# Shaping a minibinder against Acidithiobacillus fructokinase

The target was fructokinase from Acidithiobacillus.

Target sequence: MSDTRAAQPIWVFGECLVDDFGDAKRLGGAPFNVACHLWALGETARFISRVGRDAPAAEIRGLLRRWPGAAAWLQEDAQLPTGRILVQRLGTGMHRFEILPHQAYDAIDADEELRVRALETSYLLYHGSLALREEGPSRATWRFLASRAWGRFVDINLRDGCWQRPWLAELLQGADTLKCNDEELGVLQREFGLGRGDAEAILPALAQRFGVAEIVLTCGPQGAMHWDGATLTRSHALSISVVDTVGAGDAFSAGWLYARRLGATVAKALQVAHGLAARVCALEGALPEDPQSFYPAFVAELGVAAKGAVRA

Starting binder sequence: MEKYTEIQMKMFLFIVIDELVNGKAKTLEEAFKLFKENFPEVYKNYDGSEEEFKELLEAFMEAQR

Here is the predicted structure of the unmutated complex.
């Protein structure tokens, strides 16, 4: 593999937000988490998103200072608030989630600078579905960026009440990579009439229906599957003590995307993706509090095969 | 102007080492030559010294067996 795509940046489009528990707040959003992992691994990712002029926006910008230039394409909305999900405890260990309407990430704009950069750059576009939930500026911007992209990585991330079948069909059409979990596959199976059967039967049907070049299906503790249009590859999740599964899927996406961009085989990319996801599961929350120690330790664990780090 | 830090180079070597040395390189010097031939831009953008790179490469070769 001699062609490394060295000049082709990853553009990460979509929401960044806060999960608001009333007494605590947690930064999140799948695109935001993916971008952070990519930057920490040394990738030249660009994060295209929008926040308000509020305390959560300041917190997000503060975290992004860890990586020079990370906030360069983070837009500010004078009216709309930084994205927020209200989390309400129901008193039985259950939670109710409310994803608020009319948030800054619904209004991501294709301003002049972004349009010029998109015309000048060959980029891979990462996106999900949440920022595209309603007709508006983010959908218009996404359509422009998608039409210019070298390819698309769709990390679908379905949220209840935040998608409609026609828009899902538009999002899926012609994607280079679709990543989804088993629950999301079930939704797609039902919404698009992909037939009966297990994932092995449904993945080819899904890929053929929308012209998707490959699908990565995550199945939690049961591992993952990869469909490339001809071959199904299976992998096993790592056995670890789980603290919090929040953000594990985002870590998987980032690890996969990073490895594949470097030319990894499917098997190696799955190994990287599982490894990063497993380490995130050992954390509270989606991102490490100390990236300076977390990511070198992750890379060292992969490097154990190279040096026998057991002695160190 | 992408740079490859030590962390990025370790990840890259993890990804490519098996194919790089499989039946093609028996010594560090042979592997180093093949690396530069196959991945010249990656090597050029590594921010460590040649000696530091060779230490990494040797470690990955030894772990492969």
């Amino acid at each position: 593999m001699s062609d490394t795509r060295a000049a082709q940046p990853i553009w990460v489009f979509g929401e960044c937000l806060v999960d608001d528990f009333g007494d605590a707040k947690r930064l999140g959003g799948a695109p935001f988490n993916v971008a952070c992992h990519l930057w920490a691994l040394g990738e030249t990712a660009r994060f295209i998103s929008r926040v308000g002029r509020d305390a959560p926006a300041a917190e997000i910008r503060g975290l992004l200072r860890r990586w020079p230039g990370a906030a360069a394409w983070l837009q500010e909305d004078a009216q709309l608030p930084t994205g927020r999900i209200l989390v309400q405890r129901l008193g039985t260990g259950m939670h109710r989630f409310e994803i608020l309407p009319h948030q800054a990430y619904d209004a991501i704009d294709a301003d002049e600078e972004l349009r010029v950069r998109a015309l000048e750059t060959s980029y891979l576009l990462y996106h999900g579905s949440l920022a595209l939930r309603e007709e508006g500026p983010s959908r218009a911007t996404w359509r422009f960026l998608a039409s210019r992209a070298w390819g698309r990585f769709v990390d679908i991330n379905l949220r209840d009440g935040c998608w409609q079948r026609p828009w899902l069909a538009e999002l899926l059409q012609g994607a280079d990579t679709l990543k989804c979990n088993d629950e999301e596959l079930g939704v797609l199976q039902r919404e698009f009439g992909l037939g009966r059967g297990d994932a092995e039967a449904i993945l080819p049907a899904l890929a053929q229906r929308f012209g998707v070049a490959e699908i990565v299906l995550t199945c939690g503790p049961q591992g993952a599957m990869h469909w490339d249009g001809a071959t199904l590859t299976r992998s096993h999740a790592l056995s670890i003590s789980v603290v919090d599964t929040v953000g594990a899927g985002d870590a998987f996406s980032a690890g996969w995307l990073y490895a594949r961009r470097l030319g990894a085989t499917v098997a190696k990319a799955l190994q990287v993706a599982h490894g990063l996801a497993a380490r995130v599961c050992a954390l509270e929350g989606a991102l490490p509090e100390d990236p300076q120690s977390f990511y070198p330790a992750f890379v060292a664990e992969l490097g154990v095969a190279a040096k026998g780090a057991v002695r160190a | 102007m992408e740079k490859y830090t030590e962390i990025q180079m370790k990840m890259f070597l993890f990804i490519v080492i098996d194919e790089l040395v499989n039946g093609k390189a028996k010594t560090l010097e042979e592997a180093f030559k093949l690396f530069k031939e196959n991945f010249p831009e990656v090597y050029k953008n590594y921010d460590g010294s040649e000696e530091e790179f060779k230490e990494l490469l040797e470690a990955f070769m030894e772990a492969q067996r």

Nothing was measured in the laboratory; every structure and outcome here is a computed prediction.

## Binder helices 2 and 4

The first step, N38A/E62D, seemed not to matter for predicted binding. Binder position 38, in helix 2, had no lasting contact with the target as asparagine or alanine. In helix 4, the shorter D62 kept the negative charge of E62 and, like it, only grazed target K307. Neither mutation was kept.

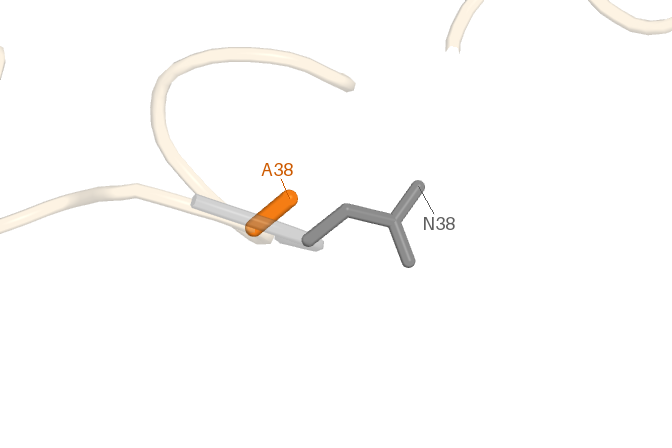
Close-up of N38A, with the old side chain gray and the new one orange; target residues, blue in close-ups, are too distant to appear here. In every panel, a dashed line is a polar contact in that particular model; the description keeps to bonds found in a majority of the models.

Once F60Q was introduced, the design became a tighter binder in the prediction. F60, in helix 4, had only brushed target G303, and the glutamine made no persistent contact. Binder Q8 and F12 also lost their packing against target G42 and L262, respectively, so the contacts did not explain the gain. F60Q was carried forward.

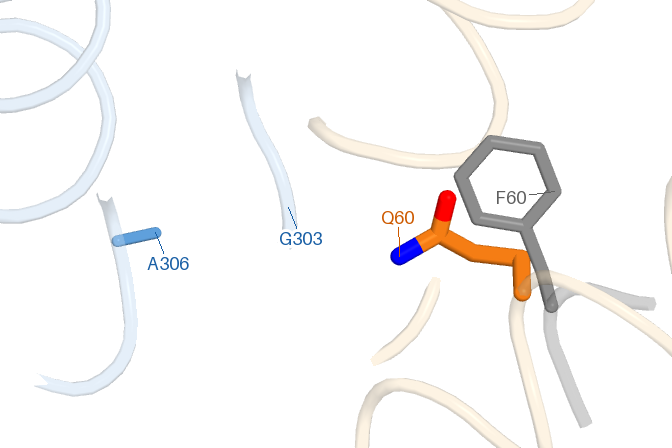
F60Q, shown with target G303 and A306.

## Helix 1 and the surface around target L41 and L262

With I7F/V16N engineered into helix 1, the target was predicted to find the binder a far tighter partner. I7 had rested against target P296 and V299; the larger phenylalanine kept both and reached L41 and Y295. V16 had made no stable contact, whereas N16 hydrogen-bonded to the backbone of target L262. Binder Q8 also gained packing and a backbone hydrogen bond at target L41, and binder M11 met target V299. Either the fuller hydrophobic cover or the new polar anchor could have helped, and both mutations joined the best design so far.

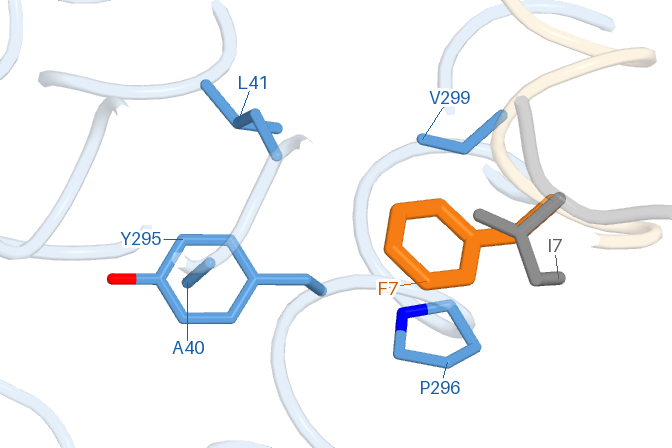
I7F, shown with target A40, L41, Y295, P296 and V299.

With Q8I/I15H introduced, the computed affinity fell sharply. The binder could no longer be placed reliably, so there were no new contacts to read. Isoleucine could not have made the side-chain hydrogen bond from Q8 to target L41, and histidine put a polar ring where I15 had nestled among target A259, L262 and A264. Either might have been responsible, and both were dropped.

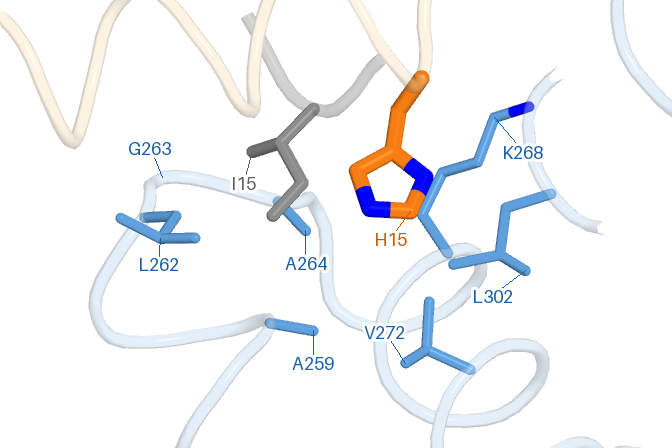
I15H amid target residues including A259, L262, A264 and K268.

Following E2K/F7I, predicted binding was reduced. In a binder loop, K2 formed a salt bridge with target E43, where E2 had had no regular partner. I7 still lay against target Y295, P296 and V299 but fell short of L41, and binder Q8 moved its packing from target L41 to G42. Losing the ring plausibly outweighed the new charge pair. The step was discarded.

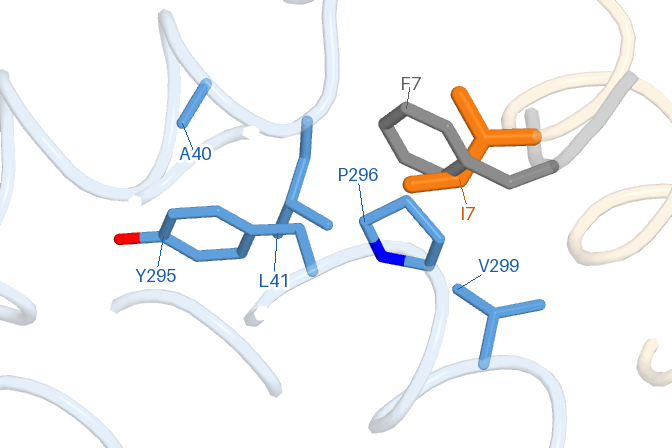
F7I beside target A40, L41, Y295, P296 and V299.

The pair N16S/A63N seemed to hurt modelled binding. Serine, shorter than asparagine, lost the hydrogen bond to the backbone of target L262, and binder F14 slipped off target A306. Position 63 in helix 4, previously just skimming target G303, gained a backbone hydrogen bond to target K307, which apparently did not compensate. N16 and A63 stayed.

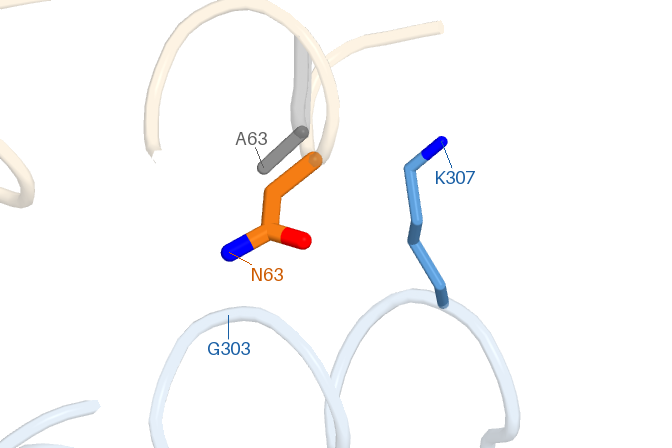
A63N, shown with target G303 and K307.

Once F7I/E19D was introduced, the design was predicted to be a far weaker binder. I7 again missed target L41, and binder Q8 moved both its hydrogen bond and its packing from target L41 to G42. Further along helix 1, E19 had leaned on target T265, which the shorter aspartate hardly reached. Losses at both ends of the helix may have added up, and neither mutation was retained.

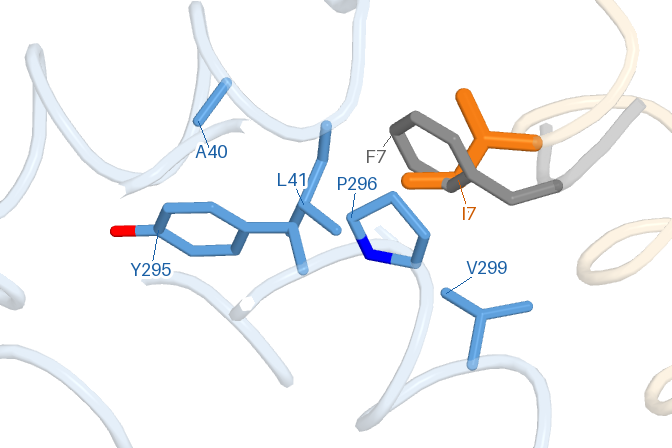
F7I with the target surface formed by A40, L41, Y295, P296 and V299.

With F7V/A63L built in, the target was expected to find the binder a looser partner. The small valine held target P296 and V299 but gave up L41 and Y295, and binder Q8 let go of target L41 too. L63 merely exchanged a glancing contact with target G303 for one with V304, leaving position 7 the likelier cause. The pair was set aside.

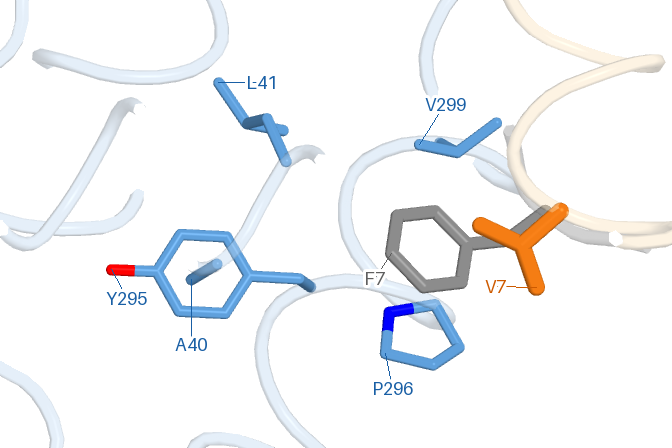
F7V, shown with target A40, L41, Y295, P296 and V299.

## The region around target Y258 and V299

With Q8N/F39Y introduced, the predicted affinity rose. N8, one methylene shorter than glutamine, gave up packing against target L41 but kept the hydrogen bond to its backbone and added another to target Y258. Binder M1 settled against target G42 and Y258, and binder Y4 against target L262, although binder F14 and E19 left target V272 and T265, respectively. Loop position 39 had no settled contact before or after, so N8 was the more probable source of the gain, though it was not tried alone. Both mutations were carried forward.

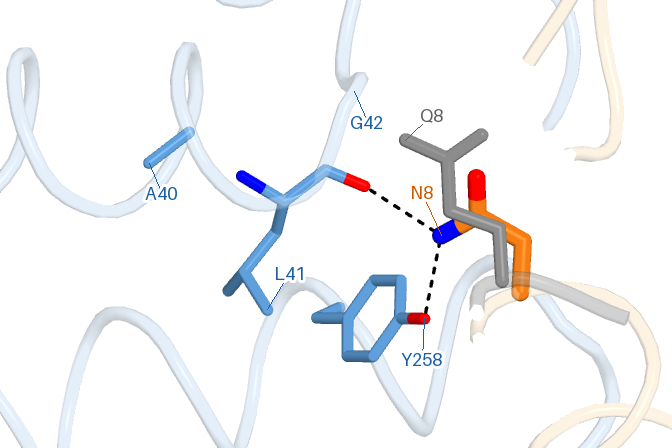
Q8N, shown with target A40, L41, G42 and Y258.

Following K10R, modelled binding was essentially unaltered. K10, in helix 1, made only slight contact with target V299 in the best design so far. Arginine preserved the positive charge and that contact, adding just a faint touch on target K307. K10 was left in place.

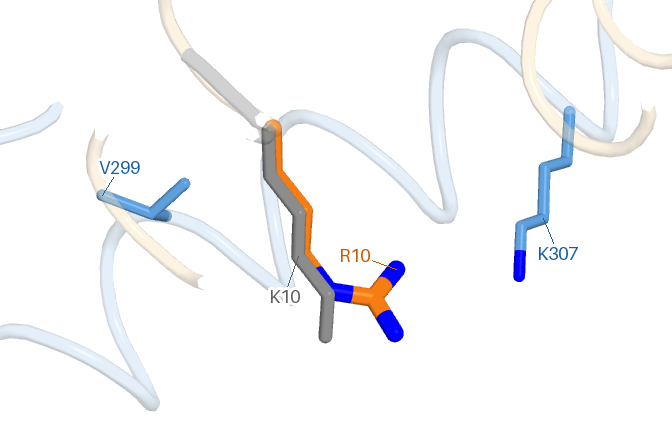
K10R near target V299 and K307.

The step F7V/Q64I appeared to hurt predicted binding. Valine once more covered target P296 and V299 without reaching L41 or Y295. In helix 4, I64 lost only the marginal contact that Q64 had made with target K268, so the missing ring seemed the better explanation. Neither mutation was adopted.

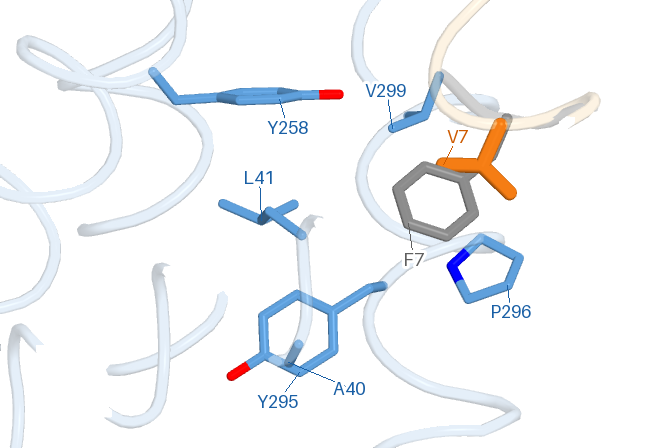
F7V among target residues including L41, Y258, Y295 and P296.

Once F7I/Q60F restored two starting residues, the design became a weaker binder in the prediction. I7 lost target L41 and Y295, and binder M1 left target G42, while binder K10 and F14 picked up packing elsewhere. Position 60 made no sustained contact in either form. Each mutation undid part or all of an earlier favorable step, so both could have contributed. F7 and Q60 remained.

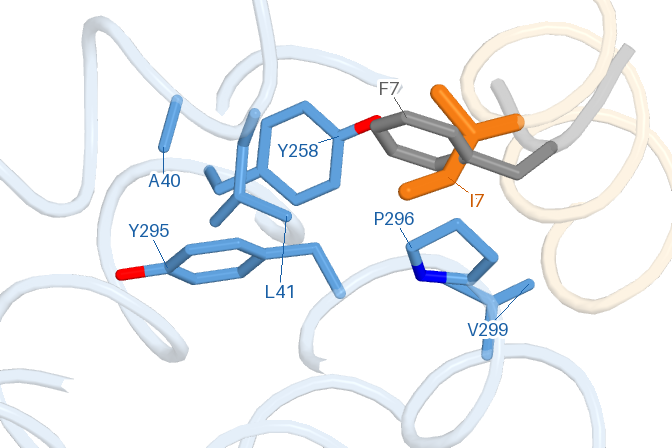
F7I among target residues including L41, Y258, Y295 and V299.

With M11I engineered into helix 1, the target was predicted to find the binder a much looser partner. The long, flexible methionine had reached among target Y258, L262, V272, F298, V299 and L302, whereas isoleucine met only Y258 and V299. Binder M1 and Y4 also lost their packing. This single mutation suggested that hydrophobicity was not enough: a shorter side chain, branched near the backbone, probably could not fill the pocket. M11 was retained.

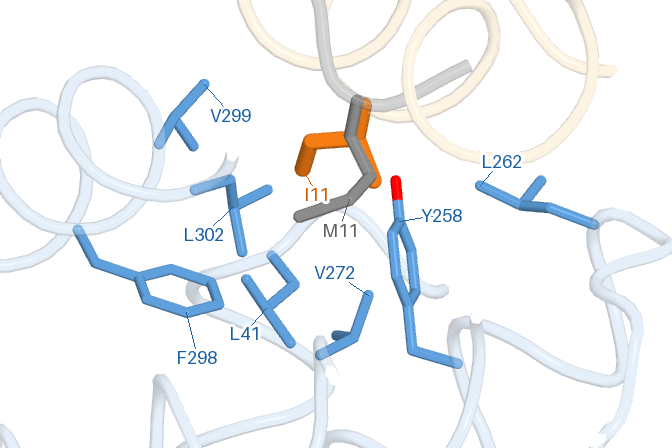
M11I, surrounded by target residues including Y258, L262, V272, F298 and L302.

## The helix 1 face along target L41, L262 and K268

With F7Y/I15V introduced, the computed affinity dropped steeply. Tyrosine preserved the contacts of F7 and added a hydrogen bond to the backbone of target A40. V15, one carbon smaller than isoleucine, stayed against target L262 and A264 but lost A259. A gap there, or the cost of taking the tyrosine hydroxyl out of water, could have explained the fall; this step could not separate them. Both were rejected.

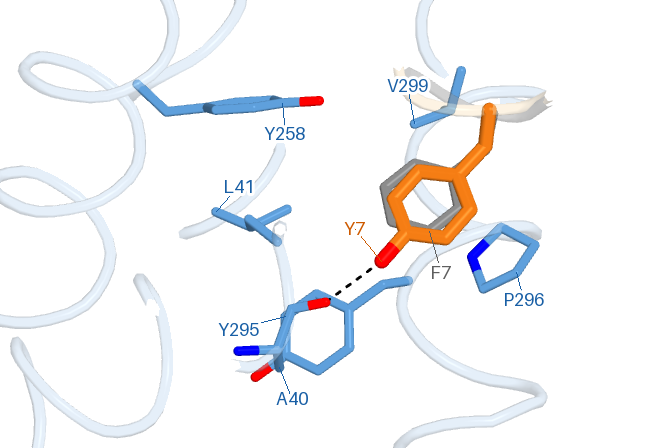
F7Y, shown with target A40, L41, Y258, Y295, P296 and V299.

Following F12L/N16W, predicted binding was greatly reduced. Locally little changed: L12 lay against target L262 as F12 had, and W16 kept the hydrogen bond to that residue's backbone. The whole binder shifted, however, taking its M1 and N8 off target Y258 and its Y4 off target L262, while its D18 gained a salt bridge with target K268. The bulky tryptophan may have forced the move, though the leucine could not be excluded. Neither was kept.

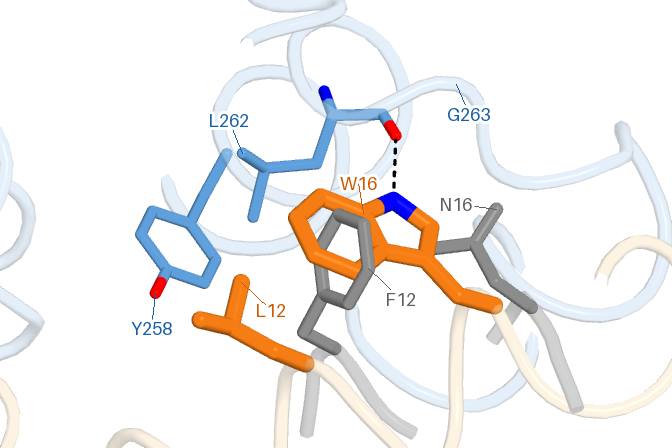
N16W and F12L, shown with target Y258, L262 and G263.

N8G alone seemed to hurt modelled binding severely. Lacking a side chain, glycine lost the hydrogen bonds to target L41 and Y258 and only grazed the latter. The binder moved, its M1 losing its packing and its F7 leaving target P296, while its K10 and F14 met target V304. The asparagine amide had probably held helix 1 in register, and glycine may also have loosened the helix itself. N8 stayed.

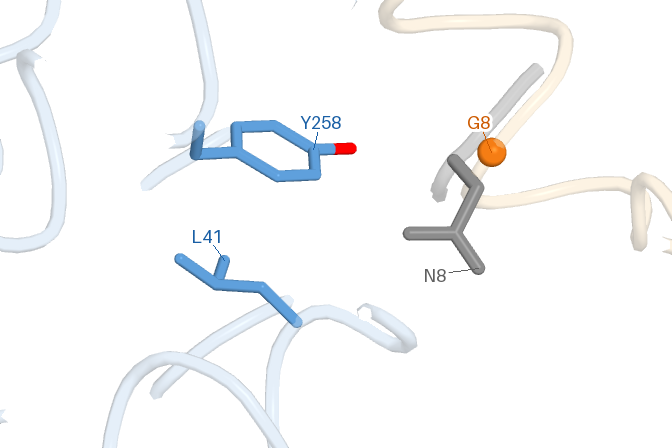
N8G, shown with target L41 and Y258.

Once F14V/I15N was introduced, the design was predicted to bind far more weakly, and no dependable bound arrangement emerged. F14 had made a backbone hydrogen bond to target K268 and spread across K268, Q271, L302 and A306, a span valine was unlikely to cover. N15 brought a polar amide to the nonpolar patch of target A259, L262 and A264. Either could have undermined the interface, and both were dropped.

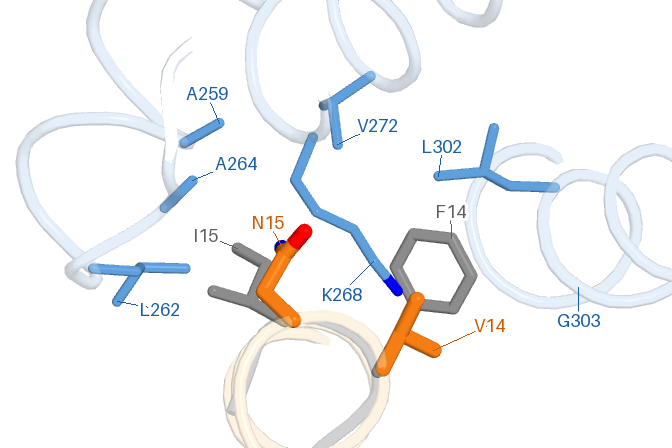
I15N and F14V laid onto the earlier design's pose, with target residues including A259, L262, A264, K268 and L302.

## The interface as a whole

The best design overall came from the Q8N/F39Y step and carried I7F/Q8N/V16N/F39Y/F60Q. It was predicted to bind far better than the starting design, with a confidently modelled interface.

Final sequence: MEKYTEFNMKMFLFINIDELVNGKAKTLEEAFKLFKENYPEVYKNYDGSEEEFKELLEAQMEAQR

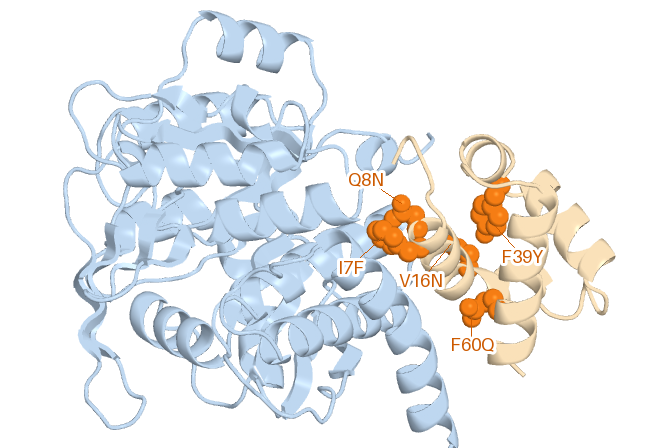
The whole final complex, with the target pale blue, the binder pale orange and the side chains that differ from the start as orange spheres.

The predictions favored a hydrophobic face on binder helix 1, located by polar anchors. They preferred phenylalanine at position 7 to span target L41, Y295, P296 and V299, and methionine at 11 to reach the pocket lined by target V272, F298 and L302. F14 and I15 completed the face, although they were changed only in paired mutations. Asparagine was favored at 8, linking the target's L41 backbone to Y258, and at 16, meeting the target's L262 backbone. Glutamine was preferred to phenylalanine at 60 for reasons the contacts did not reveal.

The predictions argued against branched aliphatic residues at binder positions 7 and 11 and against glycine at 8. With less certainty, they also disfavored a small residue at 14, a smaller or polar one at 15, and serine or tryptophan at 16. Conservative swaps at the edge of the interface, such as K10R, made little predicted difference, and new salt bridges did not rescue designs that had lost contacts along helix 1.